# Swapping side chains on a nanobody against an amino acid kinase domain

The target is an aspartate/glutamate/uridylate kinase domain-containing protein from an unclassified Hyphomicrobium.

Target sequence: MAHGLLILKLGGSLLESGRLTAVLDIVAKRKRPVIVVPGGGKFADQIRQSQAQTGFDDASAHRLALFAMHQMANVICTRSPHFAPAATKEEFGLAGVNGLVPVWLPSTMAGADETIPKSWDMTSDSLAAWLAAETGAKDVALVKTCAIYPQASLESLAQAAIVDPLFQTYVERAGLTWSVIGDGDDARLTRLVQPSNEPN

Starting nanobody, numbered sequentially along the chain: QVQLVESGGGLVQAGGSLRLSCAASGITFDIYRNGWYRQAPGKERELVAGINVASGSTYYADSVKGRFTISRDNAKNTVYLQMNSLKPEDTAVYYCAALTVSGGLKFYWGQGTQVTVSS

Co-folded model of the target and the binder:
């Protein structure tokens, strides 16, 4: 329903843009359950660079990219005490009952699923949609630092490399409602995490 | 078994100071973060101050910024809240919290200590 669990991916570029603290302040005031999926940020960029230089395989790169998401989770939790790192469904619940927003540490859950492609096609955007299915969430949203046209299709966003290639597949497979929130659109983010149920 | 033991609460006049302490024992994994929370009658529990143990980074609610200071003695596994320039609206039960993550997410609470600020 409108107040159900939201899976919210926060791109790692929010740190470089200086926007992370403002975004976290909005999310901390949420009026619905939220799980944050961290992007890999510059940690994942370094893995891509190292792979290009040394030639290690995509499965190894994917595993390292999951740990890059762990590093970004720690960055988020250092920036705001309203967030806590959480690796399992039980830990998501524990964070919630203590008034905290869980920030996903993906290696346990994603690492245990043999059906997840171990490639750069399956990164934090697609993992967010995967997690929505795993948790029974109906809503997934991605916060980006680029401009997003208001009526862009998932296909066009994937073609422009704004979302990773498997995001649409996982969204459609699970029947998710999706949003991609562009740079500086704090009003749309606020409406998403604080949905109104007051009379007009 | 894990214990968080708070001390230092009491009655104080407005403008006065108190120092709260919270000693932790029985925690198997390193504490990731300490927090001080407070709950006034009829209000929800709110985070007042927090400290990330490894980095030393601190957080303060706007209502206490500049008046309260959180600190930690790592050797004693003890966290402190220095409360200066106290106001009647600071009256509440203050709770110490500890969060551990290395062995899985766990949250520990003290029993609370009363702080009463008279006008």
């Amino acid at each position: 329903m409108a107040h159900g669990l939201l899976i919210l991916k926060l791109g790692g570029s929010l740190l470089e843009s200086g926007r992370l603290t403002a975004v976290l302040d909005i999310v901390a005031k949420r009026k619905r359950p939220v799980i944050v999926v961290p992007g890999g940020g510059k940690f994942a960029d370094q893995i891509r660079q190292s792979q290009a230089q040394t030639g290690f395989d995509d499965a190894s790169a994917h595993r390292l990219a999951l740990f890059a998401m762990h590093q970004m989770a720690n960055v988020i939790c250092t920036r705001s005490p309203h967030f806590a790192p959480a690796a399992t469904k039980e830990e998501f619940g524990l964070a919630g009952v203590n008034g905290l927003v869980p920030v996903w540490l993906p290696s346990t859950m994603a690492g245990a699923d043999e059906t997840i492609p171990k490639s750069w096609d399956m990164t934090s955007d697609s993992l967010a949609a995967w997690l929505a299915a795993e948790t029974g969430a109906k809503d997934v949203a991605l916060v980006k630092t680029c401009a997003i046209y208001p009526q862009a299709s998932l296909e066009s966003l994937a073609q422009a490399a704004i979302v990773d290639p498997l995001f649409q597949t996982y969204v459609e497979r699970a029947g998710l409602t999706w949003s991609v929130i562009g740079d500086g659109d704090d009003a749309r983010l606020t409406r998403l995490v604080q949905p109104s149920n007051e009379p007009n | 078994q894990v214990q968080l033991v708070e001390s230092g609460g009491g009655l104080v006049q407005a403008g006065g100071s108190l120092r709260l302490s919270c000693a932790a024992s029985g925690i198997t994994f390193d504490i990731y973060r300490n927090g001080w929370y407070r709950q006034a009658p009829g209000k929800e529990r709110e985070l007042v101050a927090g400290i990330n143990v490894a980095s030393g980074s601190t957080y303060y609610a706007d209502s206490v910024k500049g008046r309260f200071t959180i600190s930690r003695d790592n050797a004693k596994n003890t966290v402190y809240l220095q409360m200066n320039s106290l106001k009647p609206e600071d009256t509440a039960v203050y709770y110490c919290a500890a969060l551990t993550v290395s062995g899985g997410l766990k949250f520990y609470w003290g029993q609370g200590t009363q702080v009463t600020v008279s006008s």

Every structure and every effect on binding described here was computed by a model, and none was measured.

## R to K at position 33, N to V at position 52, G to R at position 104

This mutant was predicted to bind worse than the starting nanobody, which stayed the running best. In CDR1, R33 had hydrogen-bonded to the backbone of the target's C77, P81 and F83, and K33 traded the C77 bond for one to S80. In CDR2, V52 lay against the target's P81 but had no polar group to keep N52's bond to the T78 backbone. R104 in CDR3, like the glycine before it, only grazed the target's E91.

Elsewhere, the nanobody's Y37 and S55 gained hydrogen bonds, Y59 and W109 lost theirs, and L47 left P81. No single swap could be blamed.

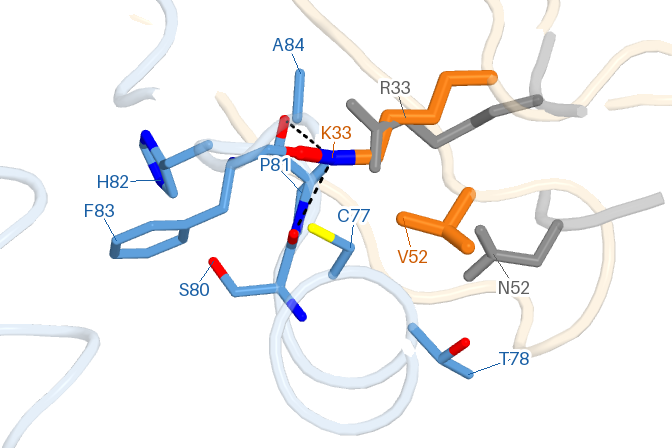
R to K at position 33 and N to V at position 52 near the target's C77, T78, P81 and F83, with old side chains gray, new ones orange and target residues blue. Dashes in these pictures mark polar contacts in a single prediction; the discussion ignores those that don't recur across predictions.

## Y to W at position 32, R to W at position 33, L to R at position 105

Computed binding went down sharply, and the starting design stayed. The model could not place this mutant reliably, so only the old contacts offered clues. Y32 had lightly touched the target's N74, C77 and P85, while R33 had supplied backbone hydrogen bonds that a bulky tryptophan would struggle to copy. L105 in CDR3 had rested against the target's E91, L94 and A95, a partly greasy patch that may not welcome arginine despite the nearby acid.

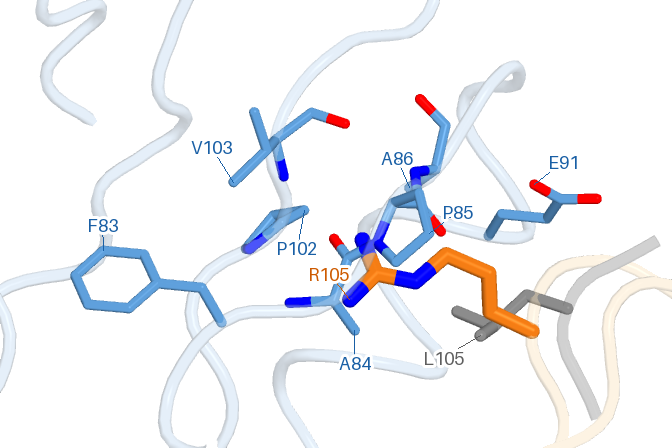
L to R at position 105, overlaid on the earlier pose, near the target's A84, P85 and E91.

## R to Q at position 33, S to Y at position 57

Predicted binding was greatly improved, and this pair became the running best. Q33 kept the contact with the target's P81 and the bond to its backbone, giving up those to C77 and F83. In CDR2, S57 had hardly reached the target's T78, whereas Y57 lay against R79 and hydrogen-bonded to it.

The nanobody's Y37 and S55 also gained bonds to the backbone of the target's N98 and T78, respectively, though L47 and W109 lost contacts. Tyrosine's longer reach may have helped, as may removing a positive charge near the target's R79, but the swaps were not tested apart.

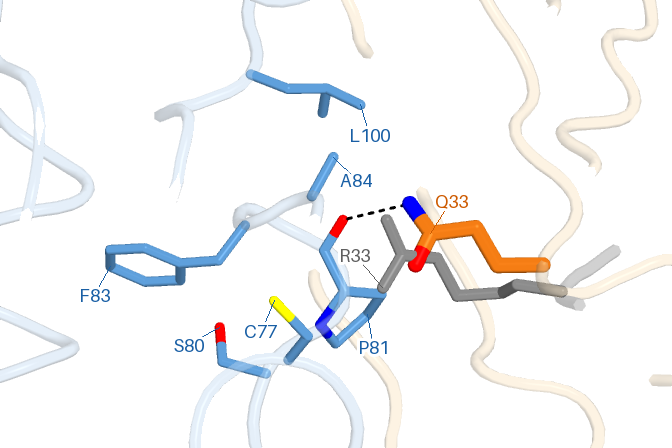
R to Q at position 33 beside the target's C77, P81 and F83.

## Q to Y at position 33, Y to D at position 57

The mutant ranked far lower than the running best and was dropped. Both residues just gained were replaced, putting Q33's bond to the target's P81 and Y57's hold on R79 at risk. Aspartate might seem a natural partner for R79, but no dependable complex emerged to show such a pairing. As with tryptophan earlier, a ring at 33 may have been too large.

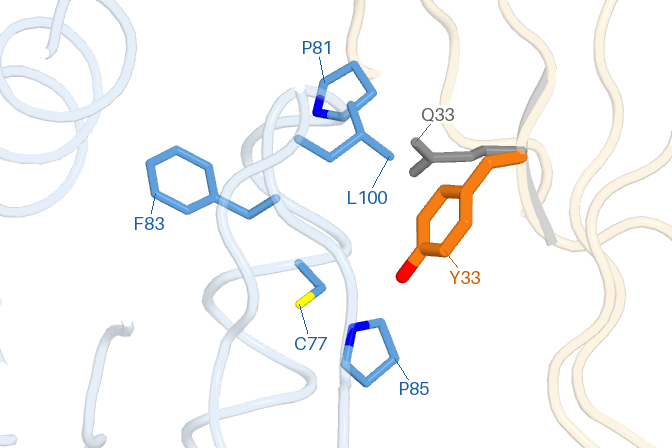
Q to Y at position 33, overlaid on the earlier pose, near the target's C77, P81 and F83.

## Y to K at position 59

With this one CDR2 swap, the nanobody was predicted to bind much more weakly, so tyrosine stayed. Y59 had covered the target's P81 and H82. K59 still touched both and even added a hydrogen bond to the P81 backbone, but a salt bridge between the nanobody's D62 and the target's K29 disappeared. A flexible, charged chain was probably a poor cover for those rings, and the extra bond did not compensate.

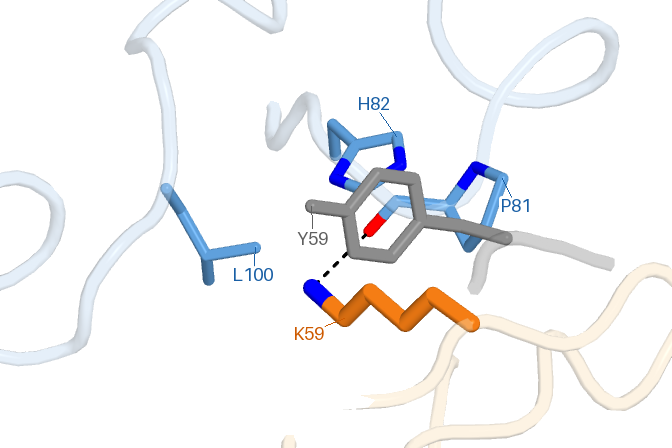
Y to K at position 59 beside the target's P81 and H82.

## G to Y at position 50

Computed binding fell steeply, and the swap was discarded. G50 in CDR2 had only skimmed the target's P81, and the tyrosine mutant had no trustworthy pose. The likely lesson was that glycine left room for the proline, and a large ring took that room away.

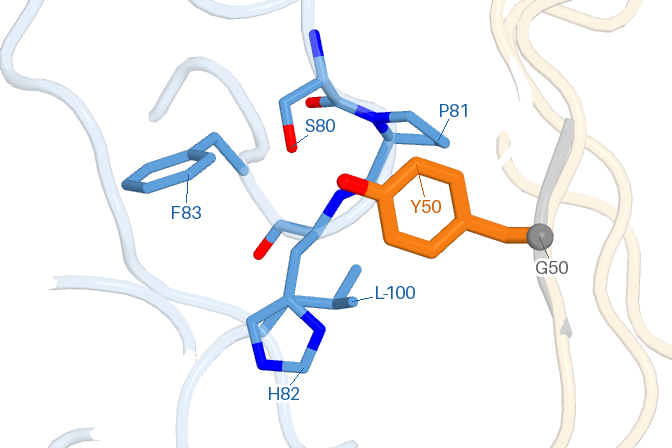
G to Y at position 50, overlaid on the earlier pose, near the target's P81 and H82.

## L to M at position 105

This mutant was predicted to bind more tightly and took over as the running best. M105 preserved leucine's contacts with the target's E91, L94 and A95, along with the hydrogen bond from its own backbone to E91, and it also reached A86. Methionine's longer, flexible, nonpolar chain plausibly covered more of the patch. In CDR1, the nanobody's Y32 gained a bond to the target's N74.

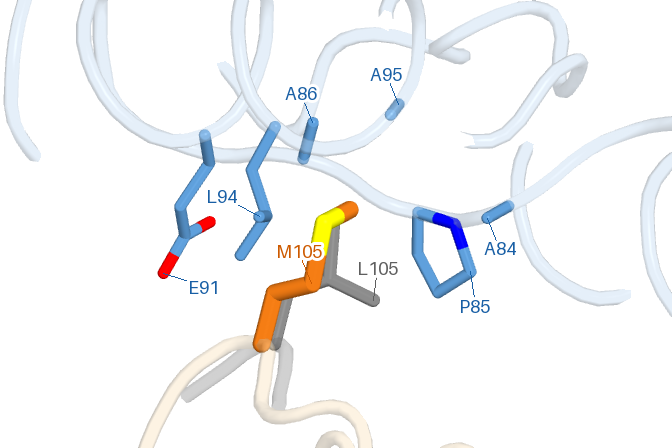
L to M at position 105 among the target's A86, E91, L94 and A95.

## L to K at position 99

Predicted binding was strongly reduced, leaving the running best unchanged. L99 in CDR3 had made only glancing contact with the target's A84 and L100, and the mutant could not be docked with confidence. Such light contacts hardly explained the loss, though a charge in these nonpolar surroundings may have been costly.

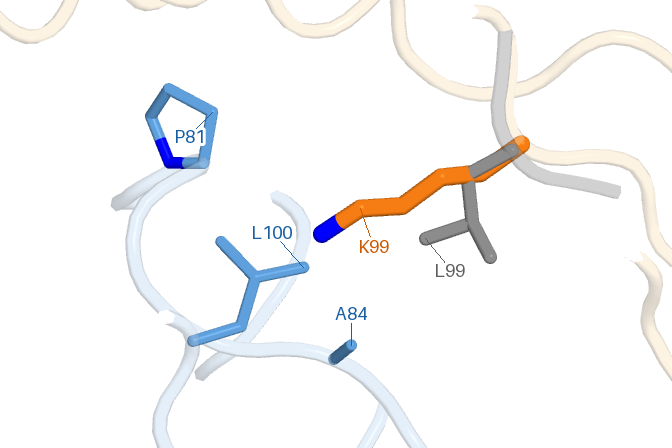
L to K at position 99, overlaid on the earlier pose, near the target's A84 and L100.

## F to S at position 29, Y to N at position 57, M to L at position 105

Together these swaps ranked higher, and all were carried into the new running best. Neither residue at position 29, in CDR1, had a lasting contact with the target. N57 stayed against the target's R79 and hydrogen-bonded to the backbone of T78 and R79, a job well suited to a small amide. L105 gave up the target's A86 but kept the rest of its patch, and the nanobody's K65 came close to the target's like-charged K29.

Since methionine had beaten leucine on its own, the gain presumably came from position 57, position 29 or the combination.

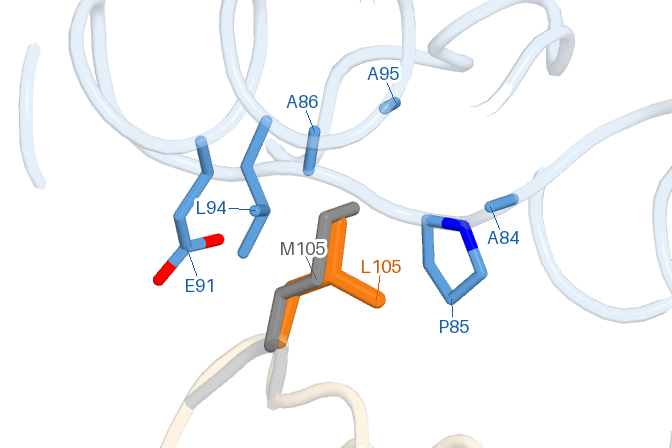
M to L at position 105 among the target's A86, E91, L94 and A95.

## T to A at position 58

Predicted binding was essentially unchanged, and threonine was kept. Both side chains at this CDR2 position merely brushed the target's P81, suggesting that the hydroxyl added little.

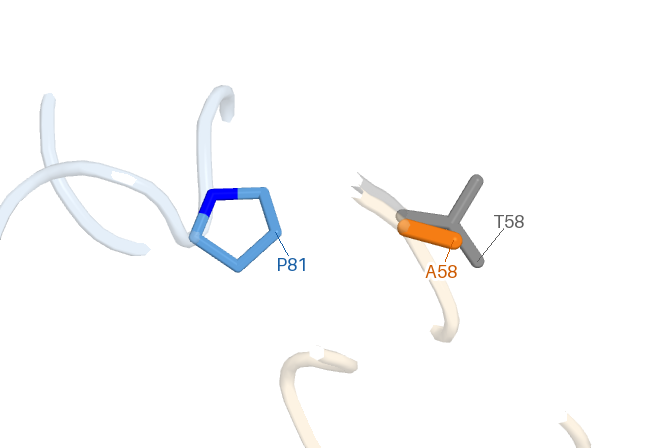
T to A at position 58 near the target's P81.

## T to M at position 58, F to H at position 107

The pair was predicted to bind far worse and was set aside, with no reliable pose to inspect. T58 had been marginal to the interface, but F107 in CDR3 had nestled against the target's L94, N98 and L100. A smaller, more polar histidine would be expected to suit those leucines less well, although methionine at 58 could also have interfered.

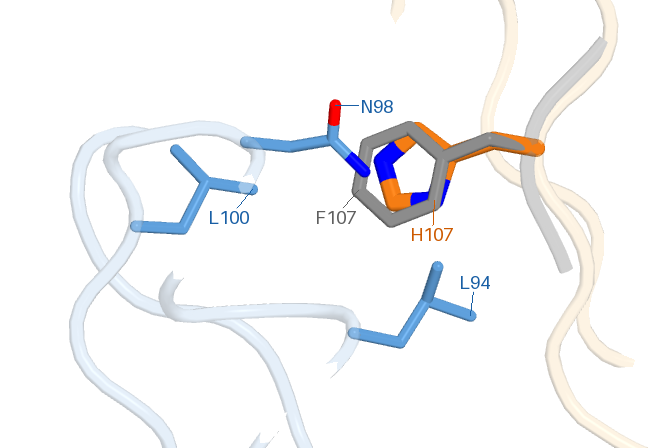
F to H at position 107, overlaid on the earlier pose, near the target's L94, N98 and L100.

## G to Y at position 104

Computed binding dropped a long way, so glycine remained. G104 had sat just within reach of the target's E91, and the model found no convincing placement for the mutant. The contacts gave no clear cause, but tyrosine may have crowded the site or distorted the loop next to L105.

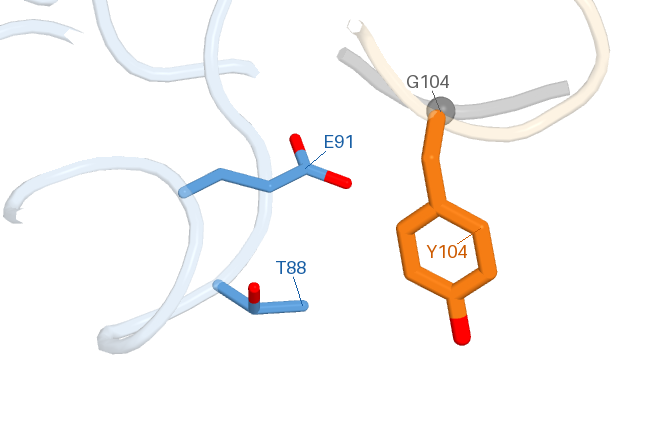
G to Y at position 104, overlaid on the earlier pose, near the target's T88 and E91.

## Q to L at position 33, L to F at position 99

This mutant ranked much lower and was not kept. Its pose was too uncertain to read. Leucine's side chain could not have made Q33's hydrogen bond to the target's P81 backbone, and phenylalanine added bulk where L99 had only just met the target's L100. Either change could have done the damage.

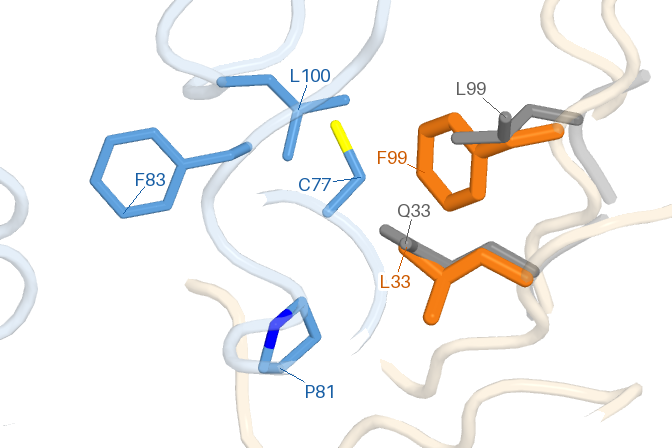
Q to L at position 33 and L to F at position 99, overlaid on the earlier pose, near the target's P81, F83 and L100.

## G to V at position 50, L to Q at position 105, F to M at position 107

Predicted binding was heavily reduced, and the running best held. Without a credible complex, the causes could only be inferred. Valine added bulk beside the target's P81, glutamine made the residue facing L94 and A95 polar, and methionine removed the ring that had met L94, N98 and L100.

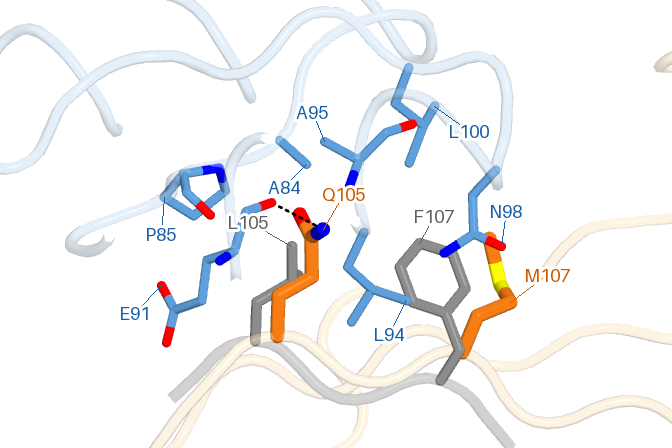
L to Q at position 105 and F to M at position 107, overlaid on the earlier pose, near the target's E91, L94, A95, N98 and L100.

## Y to I at position 59

The mutant ranked about level with the running best, which kept its tyrosine. I59 still lay against the target's P81 and H82 but lacked Y59's hydrogen bond to H82. The nanobody's N57 shifted its packing from R79 to P81, and Y32 lost touch with C77. Set beside the lysine result, this suggested that uncharged, hydrophobic cover mattered more here than a hydrogen bond.

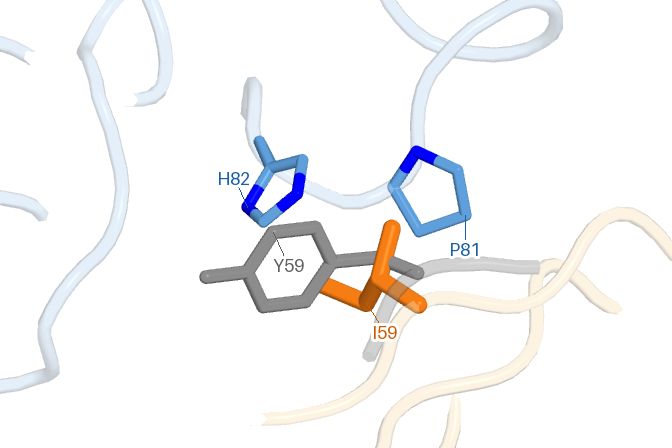
Y to I at position 59 beside the target's P81 and H82.

## What this target wants from a binder

The best design overall carried F to S at position 29, R to Q at position 33 and S to N at position 57. It was predicted to bind far better than the start, with a confidently modelled interface.

Final nanobody: QVQLVESGGGLVQAGGSLRLSCAASGITSDIYQNGWYRQAPGKERELVAGINVASGNTYYADSVKGRFTISRDNAKNTVYLQMNSLKPEDTAVYYCAALTVSGGLKFYWGQGTQVTVSS

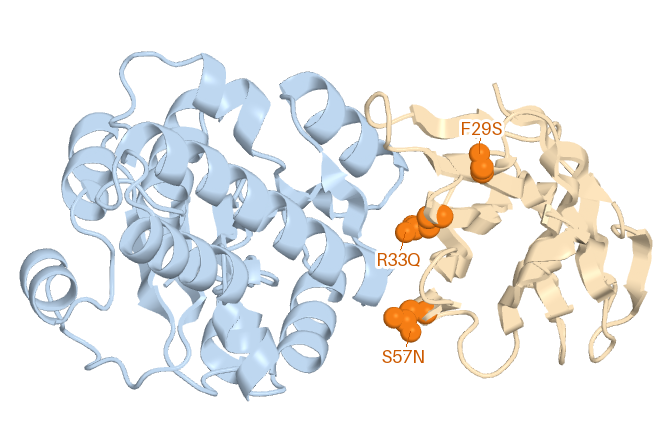
The final complex, with the target pale blue, the nanobody pale orange and side chains that differ from the start as orange spheres.

Along the target's T78 to P81, the predictions favored neutral polar side chains that bond to exposed backbone: the nanobody's Q33, S55 and N57. Over P81 and H82 they favored tyrosine or isoleucine at 59. The target's patch around L94, A95 and L100 suited leucine or methionine at 105 and phenylalanine at 107. Y32, Y37, N52, V101 and W109 rounded out the nanobody's side of the interface, though none was varied alone.

The predictions argued against lysine at 59 or 99 and against tyrosine in place of the glycines at 50 and 104, so a lightly touching residue was not necessarily free to change. Large or nonpolar residues at 33, polar ones at 105 and replacements for F107 also fared badly, but only alongside other swaps, making those warnings less certain.